Side-chain swaps in an antibody Fv modelled against a response regulator

The target is a DNA-binding response regulator from Alphaproteobacteria.

Target sequence: MRILIADDHDLVLDAVRSLLEHELPDADISVARNGDDLRTSLATQDPEFDLALIDLRMPGITGVQDIKDLIAEFPEQRFAILSGVAGQMEIAALMESGARGFIPKTMPGDGLVAAVRLILAGQVFTPTQSETDSGADGAALTPREREVLFCLQRGESNKQIARVLDIQETTVKLHLRSLALKLEARNRTEVVVKAIQSGLIA

Starting Fv, numbered sequentially along each chain, with its residues marked VH or VL below: VH: EVQLQESGPGLAKPSQTLSLTCSVTGSTLTGDEINWIRKFPGNKLEYMGYIDYDGDTYYNPSLKSQISITRDTSKNHYYLQLNSVTTEDTATYYCAREDEDSIYDEVWGTGTTVTVSS VL: DIVLTQSPASLPVSLGQRATISCRASKSLEYEGLVMLHWYQQKPGQPPKPLIYLGKGLASGVPARFSGSGSGTDFTLNIHPVEEEDAATYYCQHESDYLWTFGGGTKLEIK

Co-folded model of the target and the binder:
């Protein structure tokens, strides 16, 4: 069984390697500390690794797009993400790109080993998520963004929204900008129109 | 299309009051939301303050005792006043416009350079 | 109150390579599901221009070779592949409480 771990933090690499060698004694663990070494290891391994565990943030890998590119470059390779922090949108995008799992670095060691075993057995692993975000298919809006969106539908100005929600006007502007990015909208009217078209509001 | 142009004296002496104008054209709103930013000779940027479409002002605390931002909505002009300048106020001064209706329509002027020296 | 530290201060890069610019905040820039960090580009003789909003959202007209990532206190701007027109100074910027705070800038130079 061949496993690759890609991370630029020596303490993380040593800890994960030691844990997997102890709990999976038949595992042959390889390491990469940057995107160039990672790609070299993936390109030269024949047959491919049974699993590649990739940090989301290291030299040469800086986010979801780099992982998407990597999966497309090595379509026969099984990938999972081992990372400290990621938002629900990032995790969803990684899984849609073909990643077989997302394992938080904060996970206890026995949980990490269990997740690896599940992925090697052909299952998909993701961390448990809050139920409040799972019911809105399409764009994953935060509760505050939904409140702002409702106010926009009523035709309220940024100052009116700020008073209704008891937040600063500058905060309203940032939530509106986040809505616009998520809905690919250029102005307040397009935000509302695209939200209706996406079924986020009536 | 919205365009912004700063104007000012070019040269000022220490202890004087610096007065700059931001002229806004092509706007469809009555009164724009205008930010003032300056760039020092070492390429460091500093936010100075903001006037919103209602005329309310918000200043960088580091400048609060020296700065005043005002407007004349009939001319669509916005004014920056900085009191008691020193050579450390030598910079290129920019105004930048935001629009409540157009989320990504952040437009900057070309800047005006002010040198403060004896 | 918030300090943004950019590195490197100067970044020479060859055409077609990847440029990576780091911005580190003195405290978390995450607030109510927002990443309150933006990126600006300033070419010589021009005003600053918005490049990336809210950590990763491309501003209008910005090509896909630009990307932003990061969370908490650590943020990254990537340019891949680097093109001749990308020679500029890049700033990270935080927006909160009616104030903008800028990083010290990173000058990208084409070798």
């Amino acid at each position: 069984m061949r496993i690759l771990i890609a991370d630029d933090h020596d303490l993380v690499l040593d800890a994960v390697r030691s844990l997997l060698e102890h709990e999976l004694p038949d595992a042959d663990i390889s390491v990469a500390r940057n995107g160039d070494d990672l790609r070299t290891s993936l390109a030269t391994q024949d047959p491919e690794f049974d699993l590649a565990l990739i940090d989301l943030r290291m030299p040469g890998i800086t986010g979801v797009q780099d992982i998407k590119d990597l999966i497309a470059e090595f379509p026969e390779q099984r990938f999972a993400i081992l990372s400290g922090v990621a938002g629900q949108m990032e995790i969803a995008a990684l899984m849609e790109s073909g990643a077989r799992g997302f394992i938080p670095k904060t996970m206890p060691g026995d949980g990490l080993v269990a997740a690896v075993r599940l992925i090697l057995a052909g299952q998909v692993f993701t961390p448990t998520q809050s139920e409040t975000d799972s019911g809105a298919d399409g764009a994953a809006l935060t509760p505050r963004e939904r409140e702002v969106l409702f106010c926009l539908q009523r035709g309220e100005s940024n100052k009116q929204i700020a008073r209704v929600l008891d937040i600063q006007e500058t905060t309203v502007k940032l939530h509106l900008r986040s809505l616009a990015l998520k809905l690919e909208a250029r102005n307040r009217t397009e935000v509302v129109v695209k939200a209706i078209q996406s079924g986020l509001i009536a | 299309e919205v365009q912004l142009q700063e104007s000012g004296p070019g040269l000022a002496k220490p202890s004087q009051t610096l007065s700059l104008t931001c002229s806004v054209t092509g706007s469809t709103l009555t009164g724009d939301e205008i930010n003032w930013i300056r760039k020092f000779p070492g390429n460091k940027l500093e936010y100075m303050g903001y006037i919103d479409y209602d005329g309310d002002t918000y200043y960088n605390p580091s400048l609060k005792s020296q700065i005043s931002i005002t407007r004349d909505t009939s001319k669509n002009h916005y004014y920056l006043q900085l009191n008691s300048v020193t050579t450390e106020d030598t910079a290129t001064y920019y105004c930048a416009r935001e629009d409540e209706d157009s989320i990504y329509d952040e437009v900057w002027g070309t800047g005006t350079t002010v040198t403060v020296s004896s | 109150d918030i300090v943004l530290t950019q590195s490197p201060a100067s970044l020479p890069v060859s055409l077609g390579q990847r440029a990576t610019i780091s911005c580190r905040a003195s405290k978390s820039l995450e607030y109510e599901g927002l990443v309150m960090l933006h990126w600006y580009q300033q070419k010589p003789g021009q005003p600053p221009k918005p490049l990336i909003y809210l950590g990763k959202g491309l501003a209008s007209g910005v090509p896909a070779r630009f990307s932003g990532s990061g969370s908490g206190t650590d943020f990254t701007l990537n340019i891949h592949p680097v093109e001749e027109e990308d020679a500029a100074t890049y700033y990270c910027q935080h927006e909160s409480d009616y104030l903008w705070t800028f990083g010290g800038g990173t000058k990208l130079e084409i070798k």

All structures and binding outcomes here are predictions, with no measured affinities behind them.

1. The first design carries the swap VH T28D in CDR-H1, where the threonine has no lasting contact with the target. The calculation has no clear preference between it and the starting Fv, which remains the reference, the best design so far. The aspartate also stays clear of the target, so its charge probably has no partner to act on. Elsewhere, VH Y104 comes to rest against target R177.

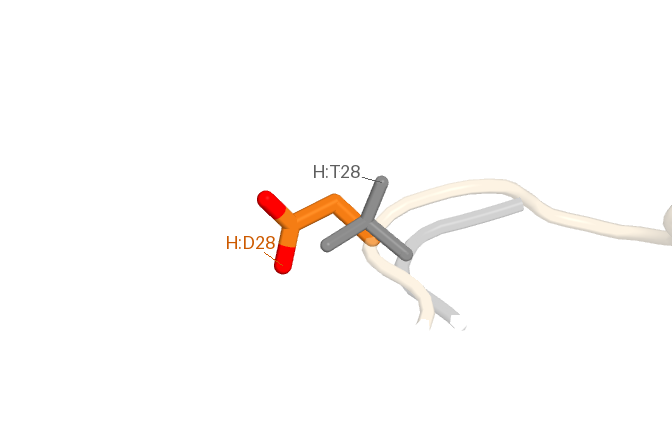
VH T28D, with no target residue near enough to draw; close-ups show the old side chain in gray, the new one in orange and target residues in blue. These views use one predicted model apiece and draw its polar contacts as dashes; the discussion ignores those that don't recur across predictions.

2. This design combines VH Y104L, VL G57A and VL E95T. In CDR-H3, VH Y104 lies against target A180, L181 and R186 and hydrogen-bonds to the L181 backbone. VL G57 in CDR-L2 grazes L181, and VL E95 in CDR-L3 forms a salt bridge with R177. The calculation rates the set about level with the reference, and it is not kept. The leucine sits against target R177, A180 and L181 without the hydrogen bond, the alanine meets L181 more fully, and the threonine makes no lasting contact. VL Y53 and VL L54 also lose touch with R177. New nonpolar contact may roughly offset these losses.

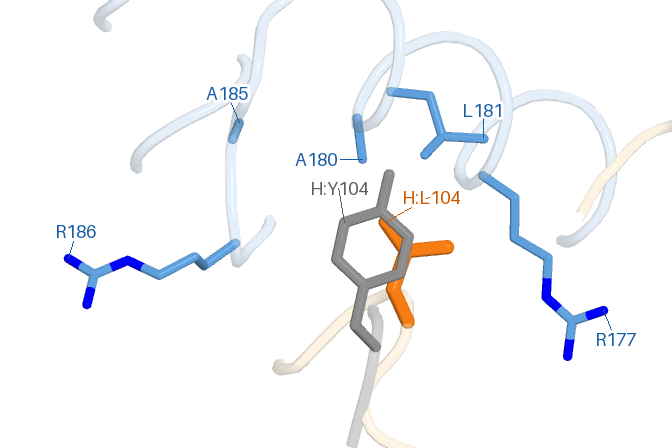
VH Y104L with target R177, A180, L181, A185 and R186.

3. VH S102E replaces a CDR-H3 serine that only brushes target R186 and N187. The result is a near tie, leaving the reference unchanged. The glutamate is just as loosely placed and forms no salt bridge with R186, while VH I103 loses its side-chain packing against that arginine. An acid near a basic residue seems to gain little in this setting.

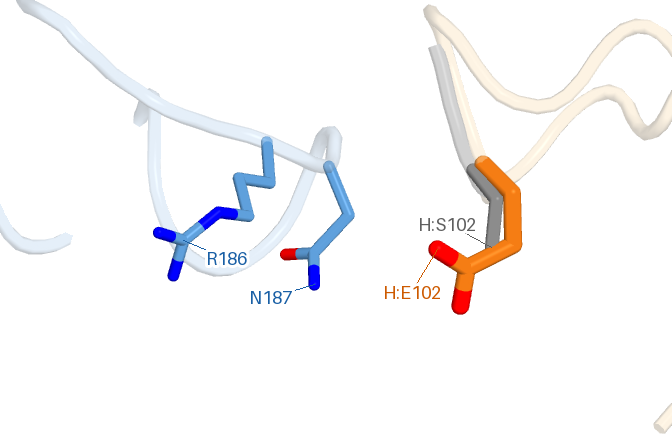
VH S102E beside target R186 and N187.

4. Next come VH D101E, VL Y31L and VL M36F. VH D101 in CDR-H3 rests on target R188, and their backbones share a hydrogen bond. In CDR-L1, VL Y31 covers target T171 and VL M36 touches L174. The combination is disfavored by the calculation and is dropped. The longer glutamate keeps the backbone bond, shifts its packing to target N187 and adds hydrogen bonds to T189. The phenylalanine still meets L174, but the leucine hardly reaches T171. Losing the aromatic cover there may outweigh the new bonds, although no swap is tested alone.

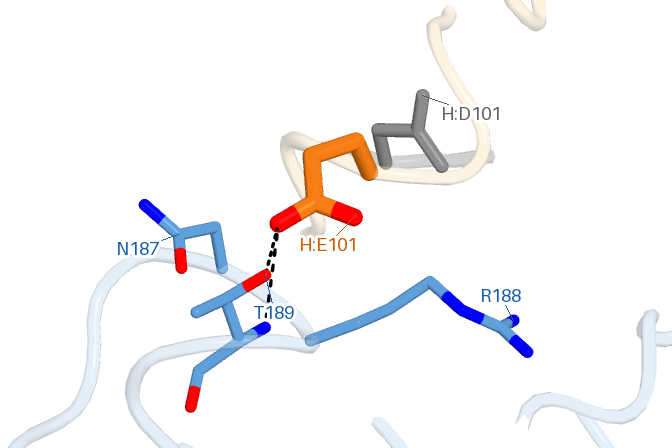
VH D101E with target N187, R188 and T189.

5. VH E100S is paired with VL E32Y. VH E100 in CDR-H3 lies against target S157, N158 and R188, hydrogen-bonds to N158 and sits near the like-charged E169. VL E32 in CDR-L1 makes a salt bridge with target R144 and a hydrogen bond to H175. The calculation strongly disfavors this design, so the reference stands. No reliable binding arrangement emerges from which to read new contacts. Serine is shorter than glutamate and neither replacement is charged, so the loss of polar anchors is a plausible cause, with the share of each unknown.

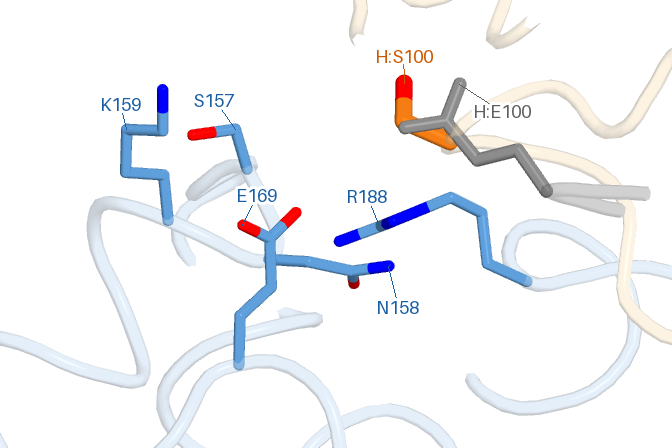
VH E100S with target S157, N158, K159, E169 and R188.

6. The single swap VL K56S removes a CDR-L2 lysine that has no persistent target contact. The calculation is essentially indifferent, and the starting Fv is retained. The serine makes no contact either, and the only other change is that VH I103 again loses its packing against target R186. The swap lowers the binder's positive charge, but apparently too far from the contact surface to count by itself.

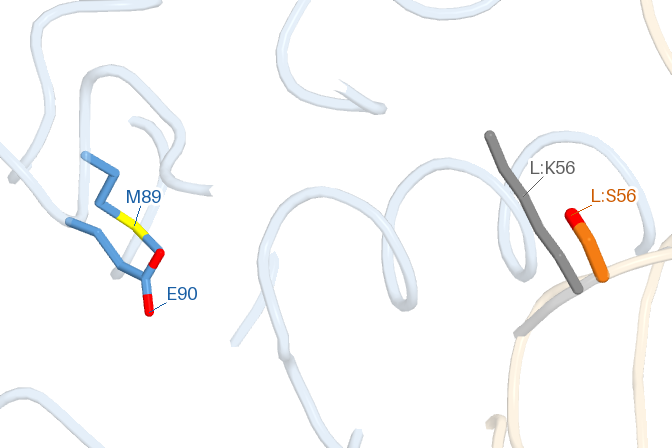
VL K56S with target M89 and E90.

7. VH Y104L and VL E95T return, now with VL K56S. As before, the tyrosine touches target A180, L181 and R186, the glutamate pairs with R177, and the lysine has no partner. This design is favored by the calculation and becomes the reference, with all three swaps carried forward. VH L104 settles against target R177, A180 and L181, while VL S56 and VL T95 make no lasting contact. VH I103 shifts its packing from target R186 to R188, which VH D101 no longer rests on. VL E32 and VL L34 gain contact with H175 and S178, respectively. Leucine plausibly suits this partly nonpolar stretch of helix, but the same swap brought no net gain in design 2. Unlike that design, this one keeps VL Y53 and VL L54 against R177, so the benefit may depend on how the whole set fits together.

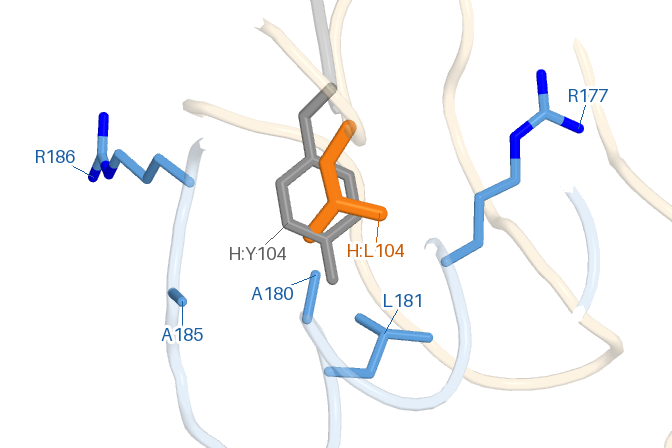
VH Y104L with target R177, A180, L181, A185 and R186.

8. VH D52M and VL L54I alter the second CDR of each chain. VH D52 forms a salt bridge with target K159 while lying near E169, and VL L54 spans target L174, R177, S178 and L181. The pair is heavily disfavored by the calculation and is discarded. The methionine gives up the salt bridge and only skims E169. The isoleucine keeps R177 and S178 but loses both target leucines, perhaps because it branches closer to the backbone. Either loss could explain the drop, and any relief of repulsion from E169 is evidently insufficient.

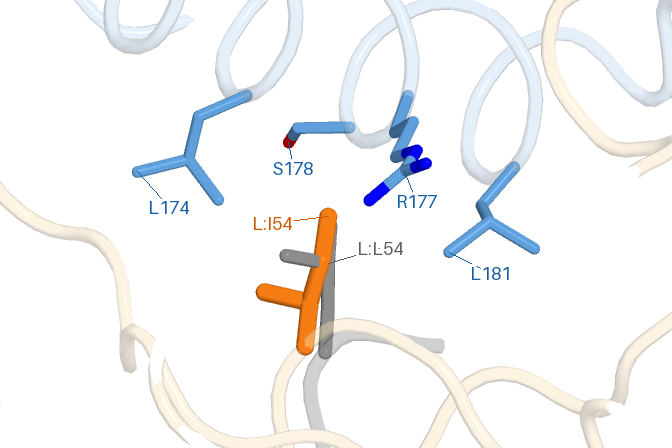
VL L54I with target L174, R177, S178 and L181.

9. In VL S60N, the residue replaced is a CDR-L2 serine in marginal contact with target R186. The calculation sees little difference, and design 7 remains the reference. The longer asparagine does lie against R186, but a little extra contact at the rim of the site, with no hydrogen bond, seems to be worth little.

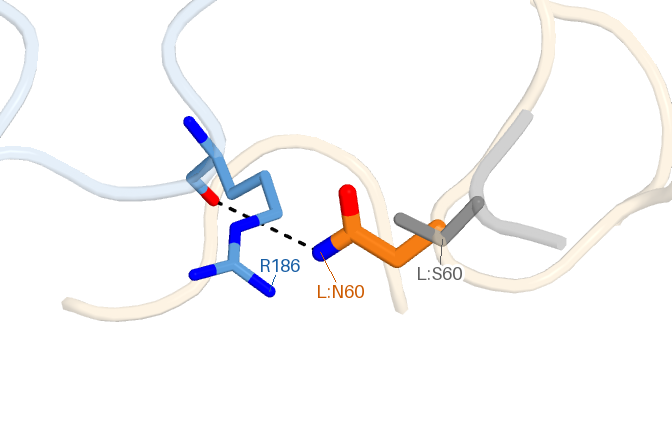
VL S60N beside target R186.

10. VH S102E is tried again, this time on design 7, where the serine still just grazes target R186 and N187. Here the calculation favors it, and it joins the reference. The glutamate itself remains barely engaged. Its neighbor VH D101, however, regains contact with target R188 and forms a salt bridge to it, while VL L34 lets go of S178 and VL L54 of L174. The gain may be indirect, through the positioning of CDR-H3 or general attraction to this basic region. Since the swap was neutral in design 3, its value appears to depend on the surrounding sequence.

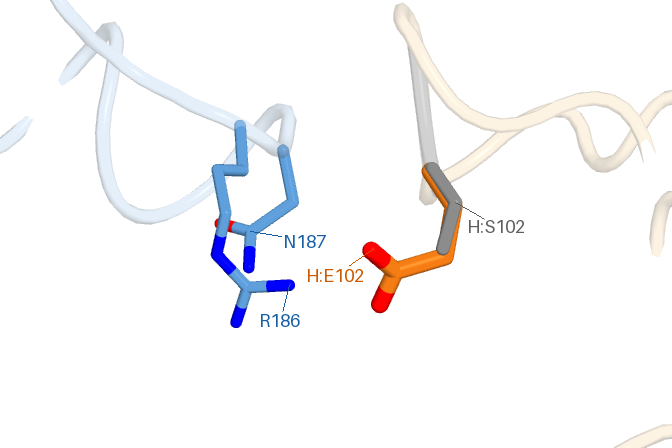
VH S102E beside target R186 and N187.

11. This design brings together VH D56V, VH I103Y and VL Y53G. VH D56 in CDR-H2 pairs with target K159, and the framework residue VL Y53 lies against R177. VH I103 nestles among target L176, R177, A180, N187 and R188, with a backbone hydrogen bond to R186. These swaps are sharply disfavored by the calculation, and none is kept. The model cannot place the Fv on the target with confidence, so any explanation rests on the old contacts. Valine cannot form the salt bridge, tyrosine may be too bulky for the isoleucine's niche, and glycine leaves no side chain to meet R177.

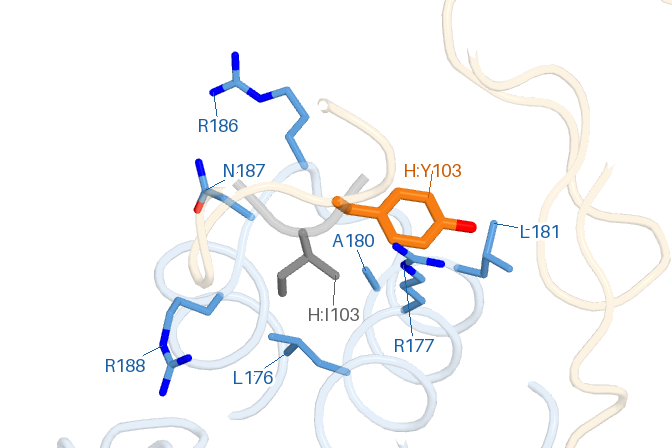
VH I103Y with target L176, R177, A180, L181, R186, N187 and R188.

12. VL S96Y and VL Y98L both fall in CDR-L3. The serine has no regular target contact, and the tyrosine now rests on target T170. The calculation disfavors the pair, leaving design 10 as the reference. The new tyrosine finds no partner, the leucine still touches T170, and VL L34 regains target S178. These contacts do not explain the decline, which might instead reflect a poorer fit within the loop.

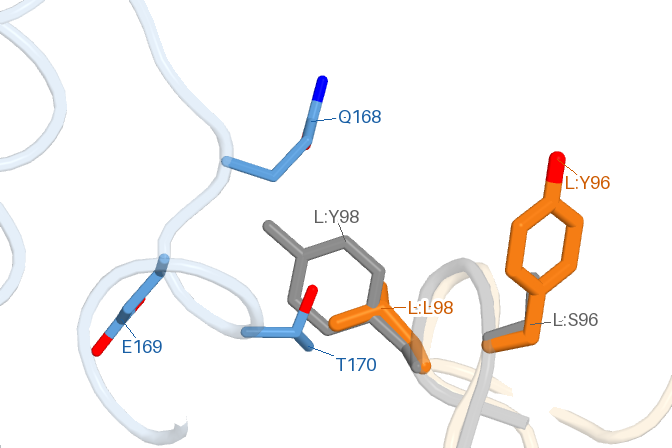
VL Y98L and VL S96Y with target Q168, E169 and T170.

13. VL A59L is combined with VL D97N. The CDR-L2 alanine is out of steady reach of the target, while the CDR-L3 aspartate hydrogen-bonds to target Q168. Favored by the calculation, this design becomes the reference with both swaps. The leucine just reaches target L181, and the asparagine, without the hydrogen bond, lightly touches Q168 and T170. Such faint contacts explain little. Some added nonpolar cover for L181, or the removal of a negative charge in the vicinity of target E169, might help, but the two swaps cannot be separated.

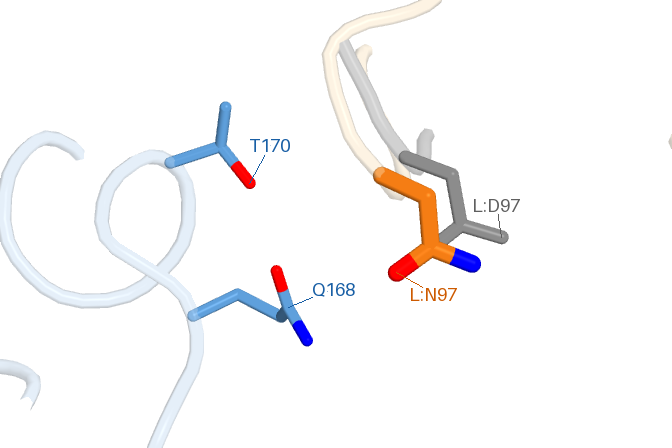
VL D97N with target Q168 and T170.

14. VL Y53E and VL L58M replace the framework tyrosine lying against target R177 and a CDR-L2 leucine that brushes L181. The design is disfavored by the calculation and is not adopted. The glutamate does form a salt bridge with R177, and the methionine brushes L181 as the leucine did. However, VH E98 loses its salt bridge to target K173, and VH E100 no longer lies near E169. Because R177 already pairs with VH E98 and VH E106 in the reference, another acid may disturb that network while giving up the support of the ring.

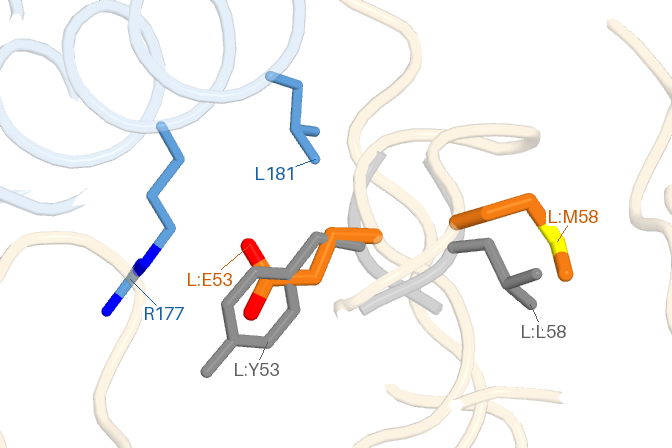
VL Y53E and VL L58M with target R177 and L181.

Design 13 is the best overall, and the calculation strongly favors it over the starting Fv, with a confidently predicted interface. It carries VH S102E and Y104L together with VL K56S, A59L, E95T and D97N.

Final Fv: VH: EVQLQESGPGLAKPSQTLSLTCSVTGSTLTGDEINWIRKFPGNKLEYMGYIDYDGDTYYNPSLKSQISITRDTSKNHYYLQLNSVTTEDTATYYCAREDEDEILDEVWGTGTTVTVSS VL: DIVLTQSPASLPVSLGQRATISCRASKSLEYEGLVMLHWYQQKPGQPPKPLIYLGSGLLSGVPARFSGSGSGTDFTLNIHPVEEEDAATYYCQHTSNYLWTFGGGTKLEIK

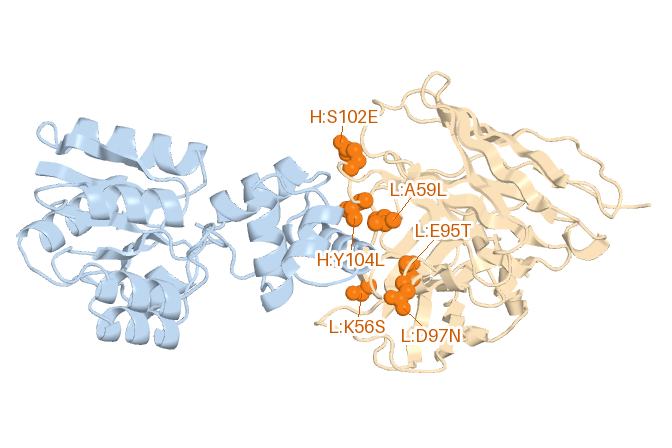
The final complex, with the target in pale blue, the binder in pale orange and side chains that differ from the start as orange spheres.

Against this target, the predictions favor a binder that meets the basic residues with acids. In the final model, VH D52, D54 and D56 surround target K159, VH E33 and E98 pair with K173, and VH E98 and E106 pair with R177. VH E100 engages target N158 and R188, and VL E32 engages R144 and H175. Not every polar contact is needed, since the salt bridge from VL E95 and the hydrogen bond from VL D97 both disappear in favored designs.

Alongside these charges, the predictions favor aliphatic side chains on the target helix running through L174, L176, A180 and L181. That means isoleucine at VH 103, leucine at VH 104, VL 34 and VL 54, and methionine at VL 36. CDR-H3 also holds the target loop through backbone hydrogen bonds from VH 101 to R188 and from VH 103 to R186, and an acid at VH 102 is favored once the swaps of design 7 are present. Tyrosines are best kept at VL 31, 53 and 98, against target T171, R177 and T170.

The calculation argues against removing the acids at VH 52, VH 56, VH 100 or VL 32, enlarging VH 103, reshaping VL 54, or crowding R177 with another acid at VL 53. Each of these cautions comes from swaps made in combination, so the predictions support them more firmly as sets than at any single position.